Client: The target is the resolvase/invertase-type recombinase catalytic domain-containing protein from Clostridium saccharobutylicum, possibly just one domain of it.

Target sequence: MKVAIYANNSLTMNCDEQLRLCKEYINSYYNENYIDKVFIYEEKSTSTNNNFVFSKLMADAASKNFDILICYNLKSFFKNLKNFQNTYTLLDHYGIDLISVSEKLNTNTNPYEKPLISLILNAFLNLEG

Starting binder: NEREELADELFEKFLDYLEAAASGDKKKTAEAEKELLEAYAKVLKKIRELREERGGKGGGENN

This is the structural model for those sequences.
Amino acid sequence: MKVAIYANNSLTMNCDEQLRLCKEYINSYYNENYIDKVFIYEEKSTSTNNNFVFSKLMADAASKNFDILICYNLKSFFKNLKNFQNTYTLLDHYGIDLISVSEKLNTNTNPYEKPLISLILNAFLNLEG
Amino acid sequence: NEREELADELFEKFLDYLEAAASGDKKKTAEAEKELLEAYAKVLKKIRELREERGGKGGGENN
Repeated sequence: MKVAIYANNSLTMNCDEQLRLCKEYINSYYNENYIDKVFIYEEKSTSTNNNFVFSKLMADAASKNFDILICYNLKSFFKNLKNFQNTYTLLDHYGIDLISVSEKLNTNTNPYEKPLISLILNAFLNLEG
Repeated sequence: NEREELADELFEKFLDYLEAAASGDKKKTAEAEKELLEAYAKVLKKIRELREERGGKGGGENN
């Protein structure tokens, strides 16, 4: 199993701390023998290139380079429901599970979360138009 | 704008519900579920209002 960690500096938590907490989650939840590789994606810049690392992450996801995406906090990672919809739809299409450590989202292990996410996203789609 | 605010509230209540459910606290989960349902109902109400504005006064096909 290949895992990707995405960390994005915020006012409350830097990338290094997010990485540490995500790695602790992996170690406590998954056996080391099941983890073939951990890919690290750190978006430390707040300049006009702050989406470059995220774009690389999504290109690698489309190539199926990993099976699970882990972030520490969805509220910080996704600014709004539209951002979440765009990314989740692609991850779901690629067969990549999403984990958020702080909100305790784990689509790999929880059968309720994908149907609930679909319900929320369908409501948002109808709200837009 | 109001549509963005409603969507942001819905997302926030969804995440709150996930956290409450994972905690195992049935009272917190029930409260978070109620708040999620209320946010969802506000979105449905706004959808209905927008469809009525497009379909004219009080007589849209989706009334």

Consultant: All structures and binding effects here are model predictions, not experimental findings.

Client: The first step is p.Ile47Val, in the binder's second helix, where isoleucine rests against target Asn126 and Leu127. Is it an upgrade or a downgrade?

Consultant: A predicted upgrade, and it becomes the working design. Valine keeps both contacts, while binder Leu10 gains target Leu81 and binder Phe14 gains target Phe84. The shorter side chain may let the helices settle more snugly.

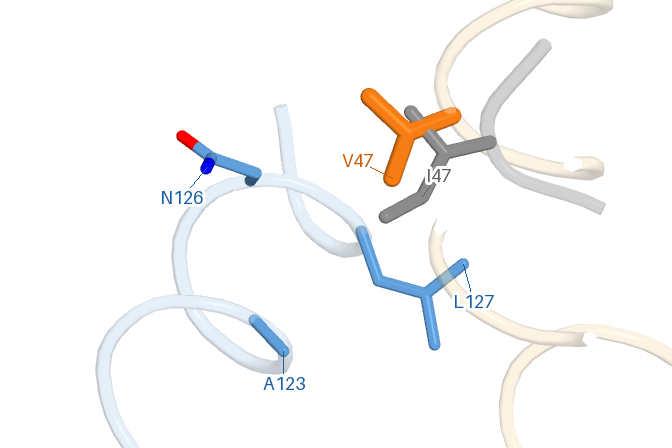
Close-up of p.Ile47Val near target Ala123, Asn126 and Leu127, with the old side chain gray, the new one orange and target residues blue. Throughout, dashed lines are the polar contacts of just the one model drawn; the description keeps to bonds found in a majority of the models.

Client: Binder Glu52, in the second helix, has no lasting target contact. Does p.Glu52Ala damage binding?

Consultant: It doesn't; predicted binding is stable. Alanine makes no contact either, and a new hydrogen bond from binder Arg51 to target Asn126 brings no evident benefit. Glu52 stays.

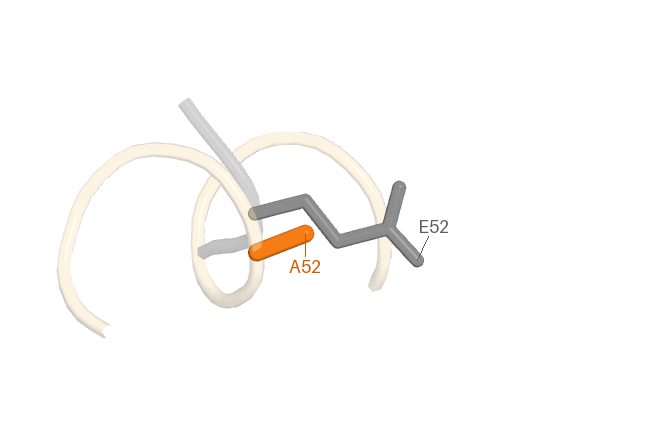
Close-up of p.Glu52Ala, with no target residue near enough to draw.

Client: I'm considering ordering p.Leu36Ala. This second-helix leucine only grazes target Ile120. Is binding better or worse?

Consultant: Far worse in the prediction. No reliable bound arrangement emerges, so any explanation is tentative. Leucine may brace the binder's helices against each other, which its slight target contact wouldn't reveal.

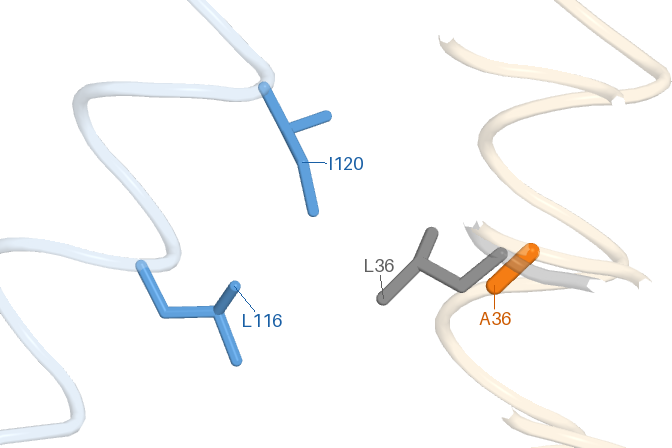
Close-up of p.Leu36Ala with target Leu116 and Ile120.

Client: Further along that helix, Leu50 brushes target Leu127. Is binding lower or higher after p.Leu50Phe?

Consultant: Lower, the model predicts. Phenylalanine loses even that light touch, perhaps because its rigid ring fits poorly here. Leu50 stays.

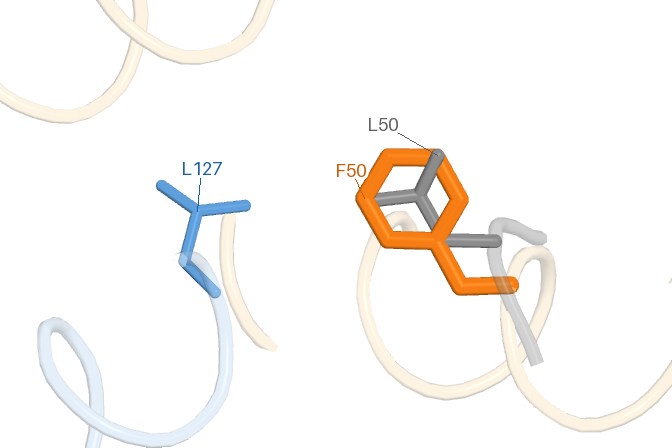
Close-up of p.Leu50Phe with target Leu127.

Client: Ala21, in the binder's first helix, makes no consistent target contact. Is p.Ala21Arg an upgrade or a downgrade?

Consultant: A large predicted upgrade. Arginine forms a salt bridge with target Glu113 and a hydrogen bond to the backbone of target Lys104, although binder Phe14 loses target Ile117. Its long, positively charged side chain apparently reaches polar partners that alanine cannot. The working design now carries Arg21 and Val47.

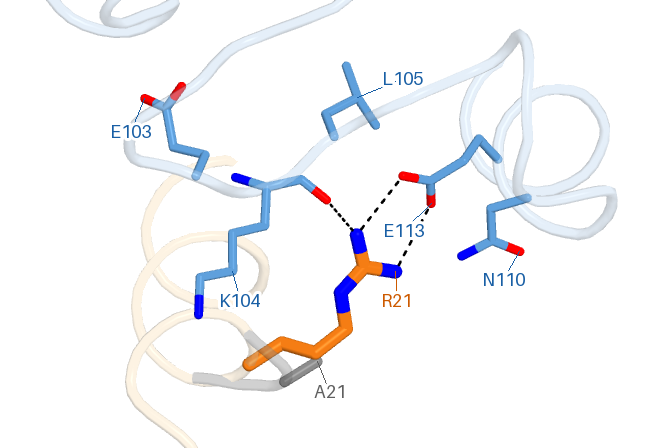
Close-up of p.Ala21Arg with target residues including Lys104 and Glu113.

Client: Phe11, in the first helix, nestles among target Phe78, Asn80, Leu81 and Phe84. Does p.Phe11Asp damage binding?

Consultant: It does; predicted binding suffers badly. Aspartate still meets Asn80 and Leu81, and hydrogen-bonds to the Leu81 backbone, but loses both target phenylalanines. Neighboring contacts shuffle, with binder Phe14 leaving target Leu116 and Ile120. One hydrogen bond probably cannot pay for replacing an aromatic ring with a charge in this oily patch.

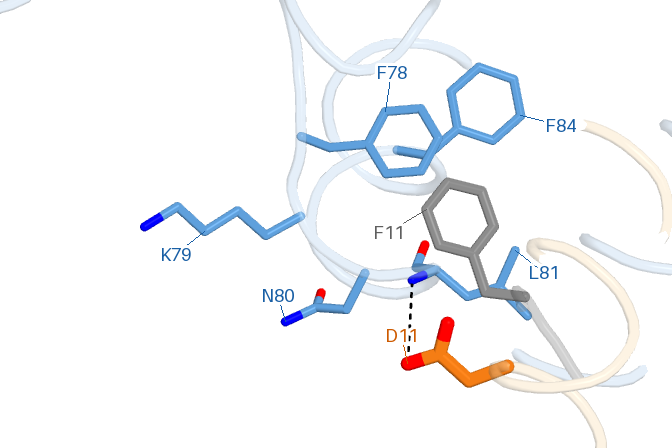
Close-up of p.Phe11Asp with target residues including Phe78, Asn80, Leu81 and Phe84.

Client: Arg54, in the second helix, has no steady partner on the target. If I order p.Arg54Ala, should I expect better or worse binding?

Consultant: Neither; expect about the same. Alanine also stays clear of the target, so the working design is unchanged.

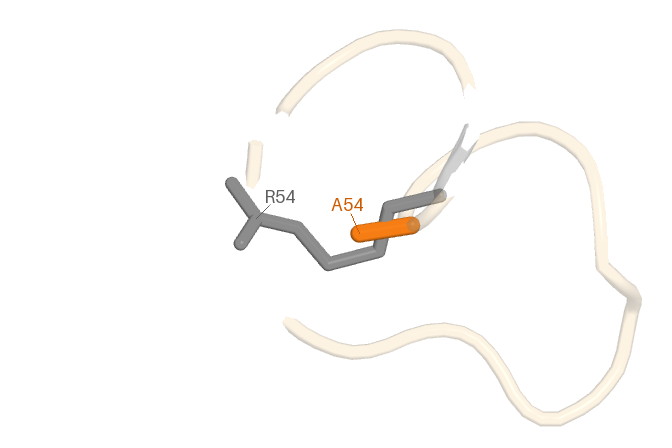
Close-up of p.Arg54Ala, with no target residue within drawing range.

Client: Asn1, in a loop at the binder's tip, doesn't engage the target. Is binding lower or higher after p.Asn1Ser?

Consultant: Essentially the same, as modelled. Serine finds no partner either, and the mutation isn't kept.

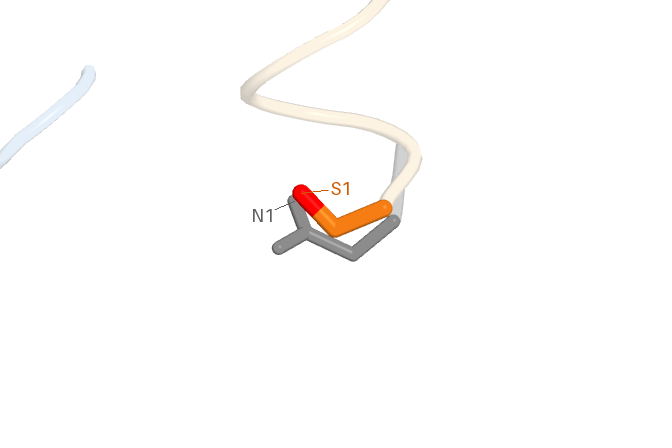
Close-up of p.Asn1Ser, with no target residue close enough to show.

Client: Ala22, in the first helix, lies against target Glu103 and Lys104, and its backbone hydrogen-bonds to Lys104. Is p.Ala22Arg an upgrade or a downgrade?

Consultant: A large predicted downgrade. Arginine touches target Ser102, Glu103 and Lys104 and bonds to the Ser102 backbone, but the hydrogen bond to Lys104 disappears. A long side chain may prevent the close approach that alanine allows.

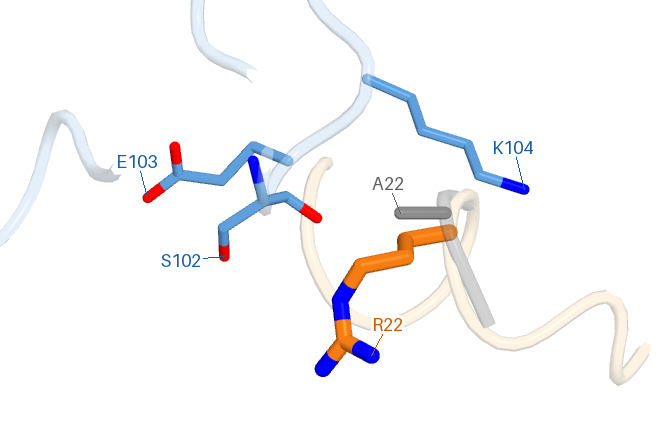
Close-up of p.Ala22Arg with target Ser102, Glu103 and Lys104.

Client: Binder Arg21 holds target Glu113 and the Lys104 backbone. Does p.Arg21His damage binding?

Consultant: It does; computed binding falls sharply. Histidine loses both interactions, presumably because it is shorter and mostly uncharged. Binder Phe14 regains target Ile117 and binder Glu19 meets target Glu103, but these don't compensate. Arg21 stays.

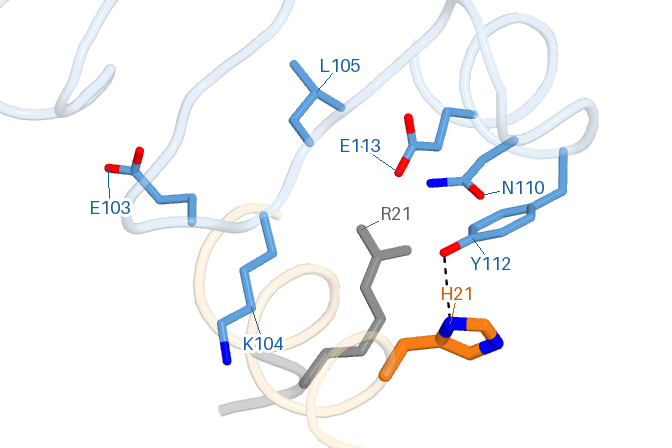
Close-up of p.Arg21His with target residues including Lys104 and Glu113.

Client: Arg3, early in the first helix, leans on target Leu127. Would p.Arg3Ile be better or worse to order?

Consultant: Worse; predicted binding drops steeply. Isoleucine only skims Leu127. Binder Ala7 gains target Leu81 and binder Leu36 gains target Ile120, while binder Leu18 loses target Leu105. Arginine's long, flexible stem may cover Leu127 in a way that a short, branched side chain cannot.

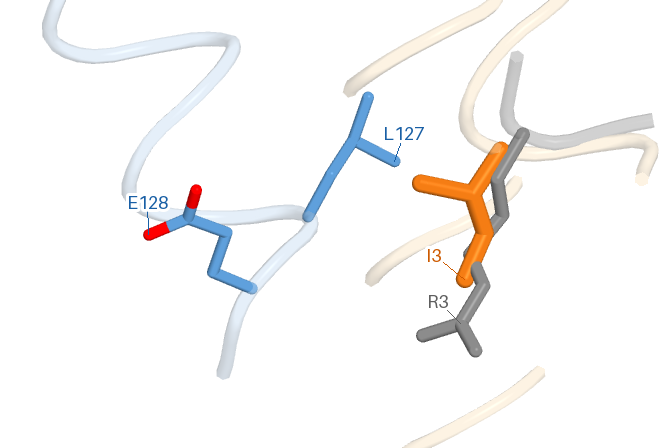
Close-up of p.Arg3Ile with target Leu127 and Glu128.

Client: Back to binder Leu50 and its faint contact with target Leu127. Is binding lower or higher after p.Leu50Ile?

Consultant: Neither; the prediction is essentially level. Isoleucine keeps that light touch, suggesting that a similarly sized aliphatic side chain fits where phenylalanine's ring does not. The working design keeps leucine.

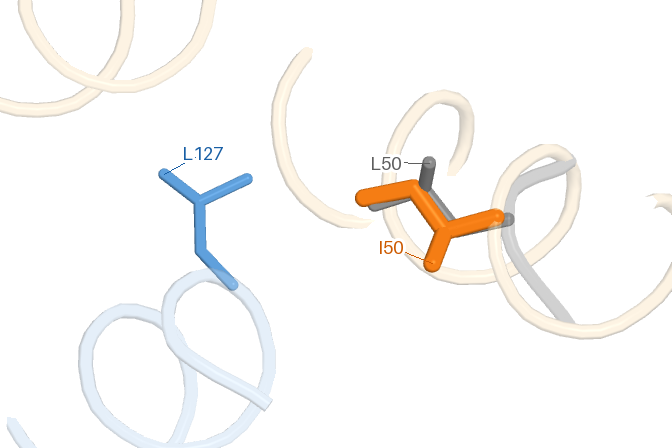
Close-up of p.Leu50Ile with target Leu127.

Client: Ala7, in the first helix, sits against target Phe124. Is p.Ala7Leu an upgrade or a downgrade?

Consultant: A predicted downgrade. Leucine reaches target Leu81, Leu127 and Glu128 as well as Phe124. Binder Leu36 gains target Ile120, but binder Leu18 loses target Leu105. The added bulk may nudge the helix out of position, so touching more of the target needn't help.

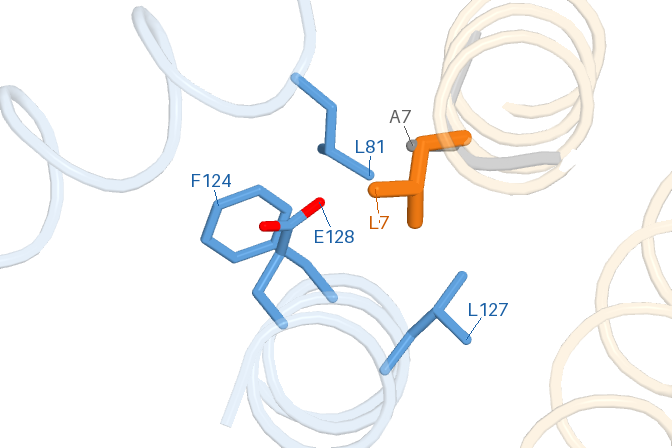
Close-up of p.Ala7Leu with target Leu81, Phe124, Leu127 and Glu128.

Client: Returning to binder Ala22, with its contacts to target Glu103 and Lys104 and its backbone hydrogen bond, does p.Ala22Glu damage binding?

Consultant: It does; binding suffers in the model. Glutamate still touches Lys104 but loses Glu103 and the hydrogen bond. Since long side chains of either charge fare worse, size is the likelier shared problem.

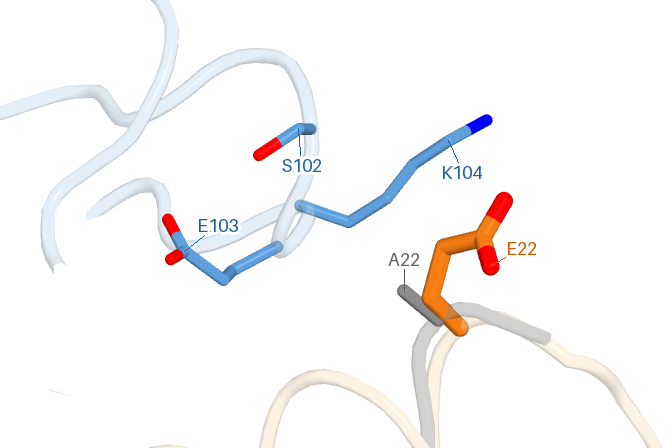
Close-up of p.Ala22Glu with target Ser102, Glu103 and Lys104.

Client: Glu31, in the second helix, makes no persistent target contact. I'm weighing an order for p.Glu31Gln. Does it bind better or worse?

Consultant: Neither; predicted binding is about the same. Glutamine also has no target partner, so the charge seems unimportant. Glu31 stays.

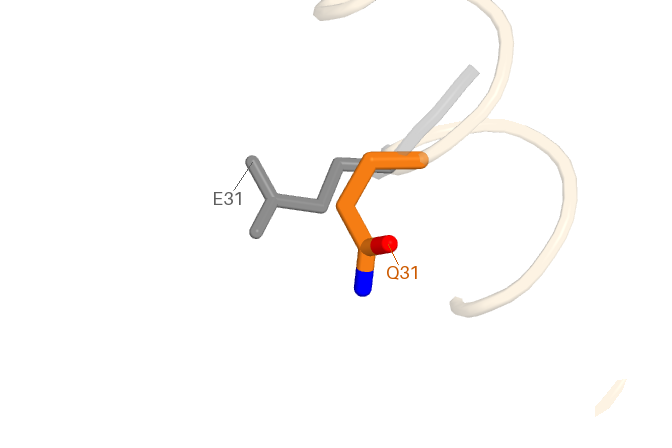
Close-up of p.Glu31Gln, with no target residue near enough to appear.

Client: Binder Arg3 still rests on target Leu127. Is binding lower or higher after p.Arg3Leu?

Consultant: Much lower, as computed. Leucine hardly reaches Leu127, and binder Val43 and Lys46 lose their hold on it too. Gains elsewhere, including a hydrogen bond from binder Arg51 to the target's Asn126 backbone, don't offset this. As with isoleucine, hydrophobicity seems no substitute for arginine's reach, though the lost charge may also matter.

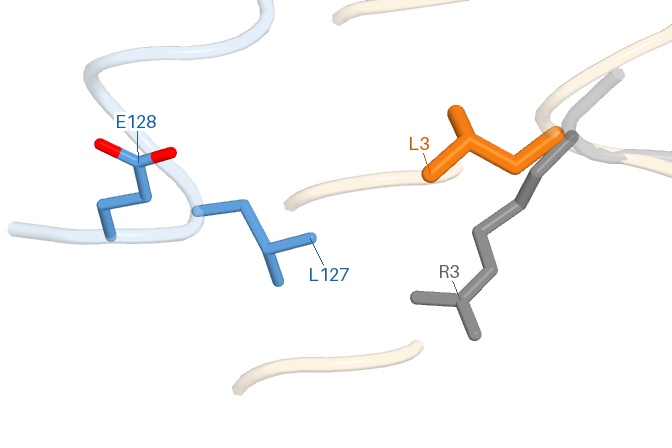
Close-up of p.Arg3Leu with target Leu127 and Glu128.

Client: At binder Ala7, which contacts target Phe124, is p.Ala7Gly an upgrade or a downgrade?

Consultant: A downgrade in the prediction. Glycine makes only glancing contact with target Leu81, Phe124 and Leu127, and it tends to loosen helices. With leucine also worse, alanine's methyl group looks well matched to this space.

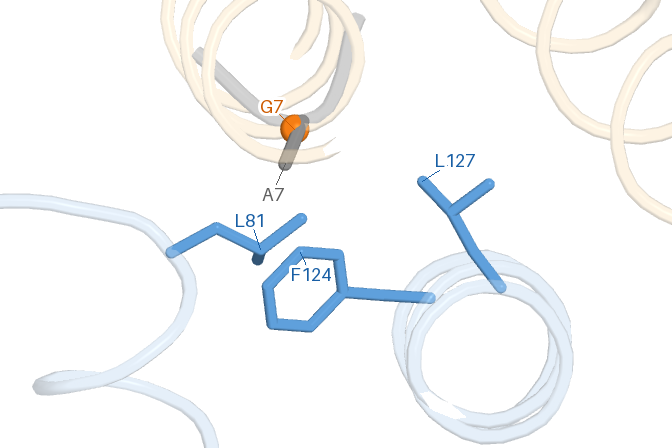
Close-up of p.Ala7Gly with target Leu81, Phe124 and Leu127.

Client: Which design is best overall?

Consultant: The working design with p.Ala21Arg + p.Ile47Val. It is predicted to bind far better than the starting binder, and its interface is modelled with confidence.

Final sequence: NEREELADELFEKFLDYLEARASGDKKKTAEAEKELLEAYAKVLKKVRELREERGGKGGGENN

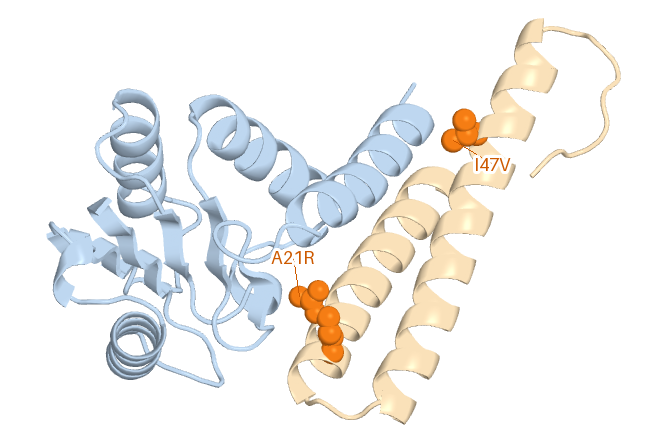
The whole final complex, with the target pale blue, the binder pale orange and the side chains that differ from the start as orange spheres.

Client: What does this target want from a binder?

Consultant: The predictions favor a hydrophobic helical face with a polar anchor at one end. Binder Phe11 supplies an aromatic ring for the patch around target Phe78, Leu81 and Phe84. Binder Leu10, Phe14, Leu15, Tyr17 and Leu18 extend that face across target residues including Leu74, Leu105, Leu116 and Ile120, though these binder positions aren't tested individually. The anchor is Arg21, long and positive enough to engage target Glu113 and the Lys104 backbone.

At the other end, the predictions favor arginine at binder position 3, against target Leu127, and valine over isoleucine at 47, against target Asn126 and Leu127. Binder Tyr40 and Val43 cover target Ala123 nearby. Binder positions 7 and 22 do best with small alanine, and Leu36 is worth keeping despite its slight contact.

The predictions disfavor aspartate at binder position 11, histidine or alanine at 21, bulk at 7 or 22, glycine at 7, branched hydrophobic residues at 3, alanine at 36 and phenylalanine at 50. The mutations tried at 1, 31, 52 and 54, which lack steady target contacts, make little predicted difference.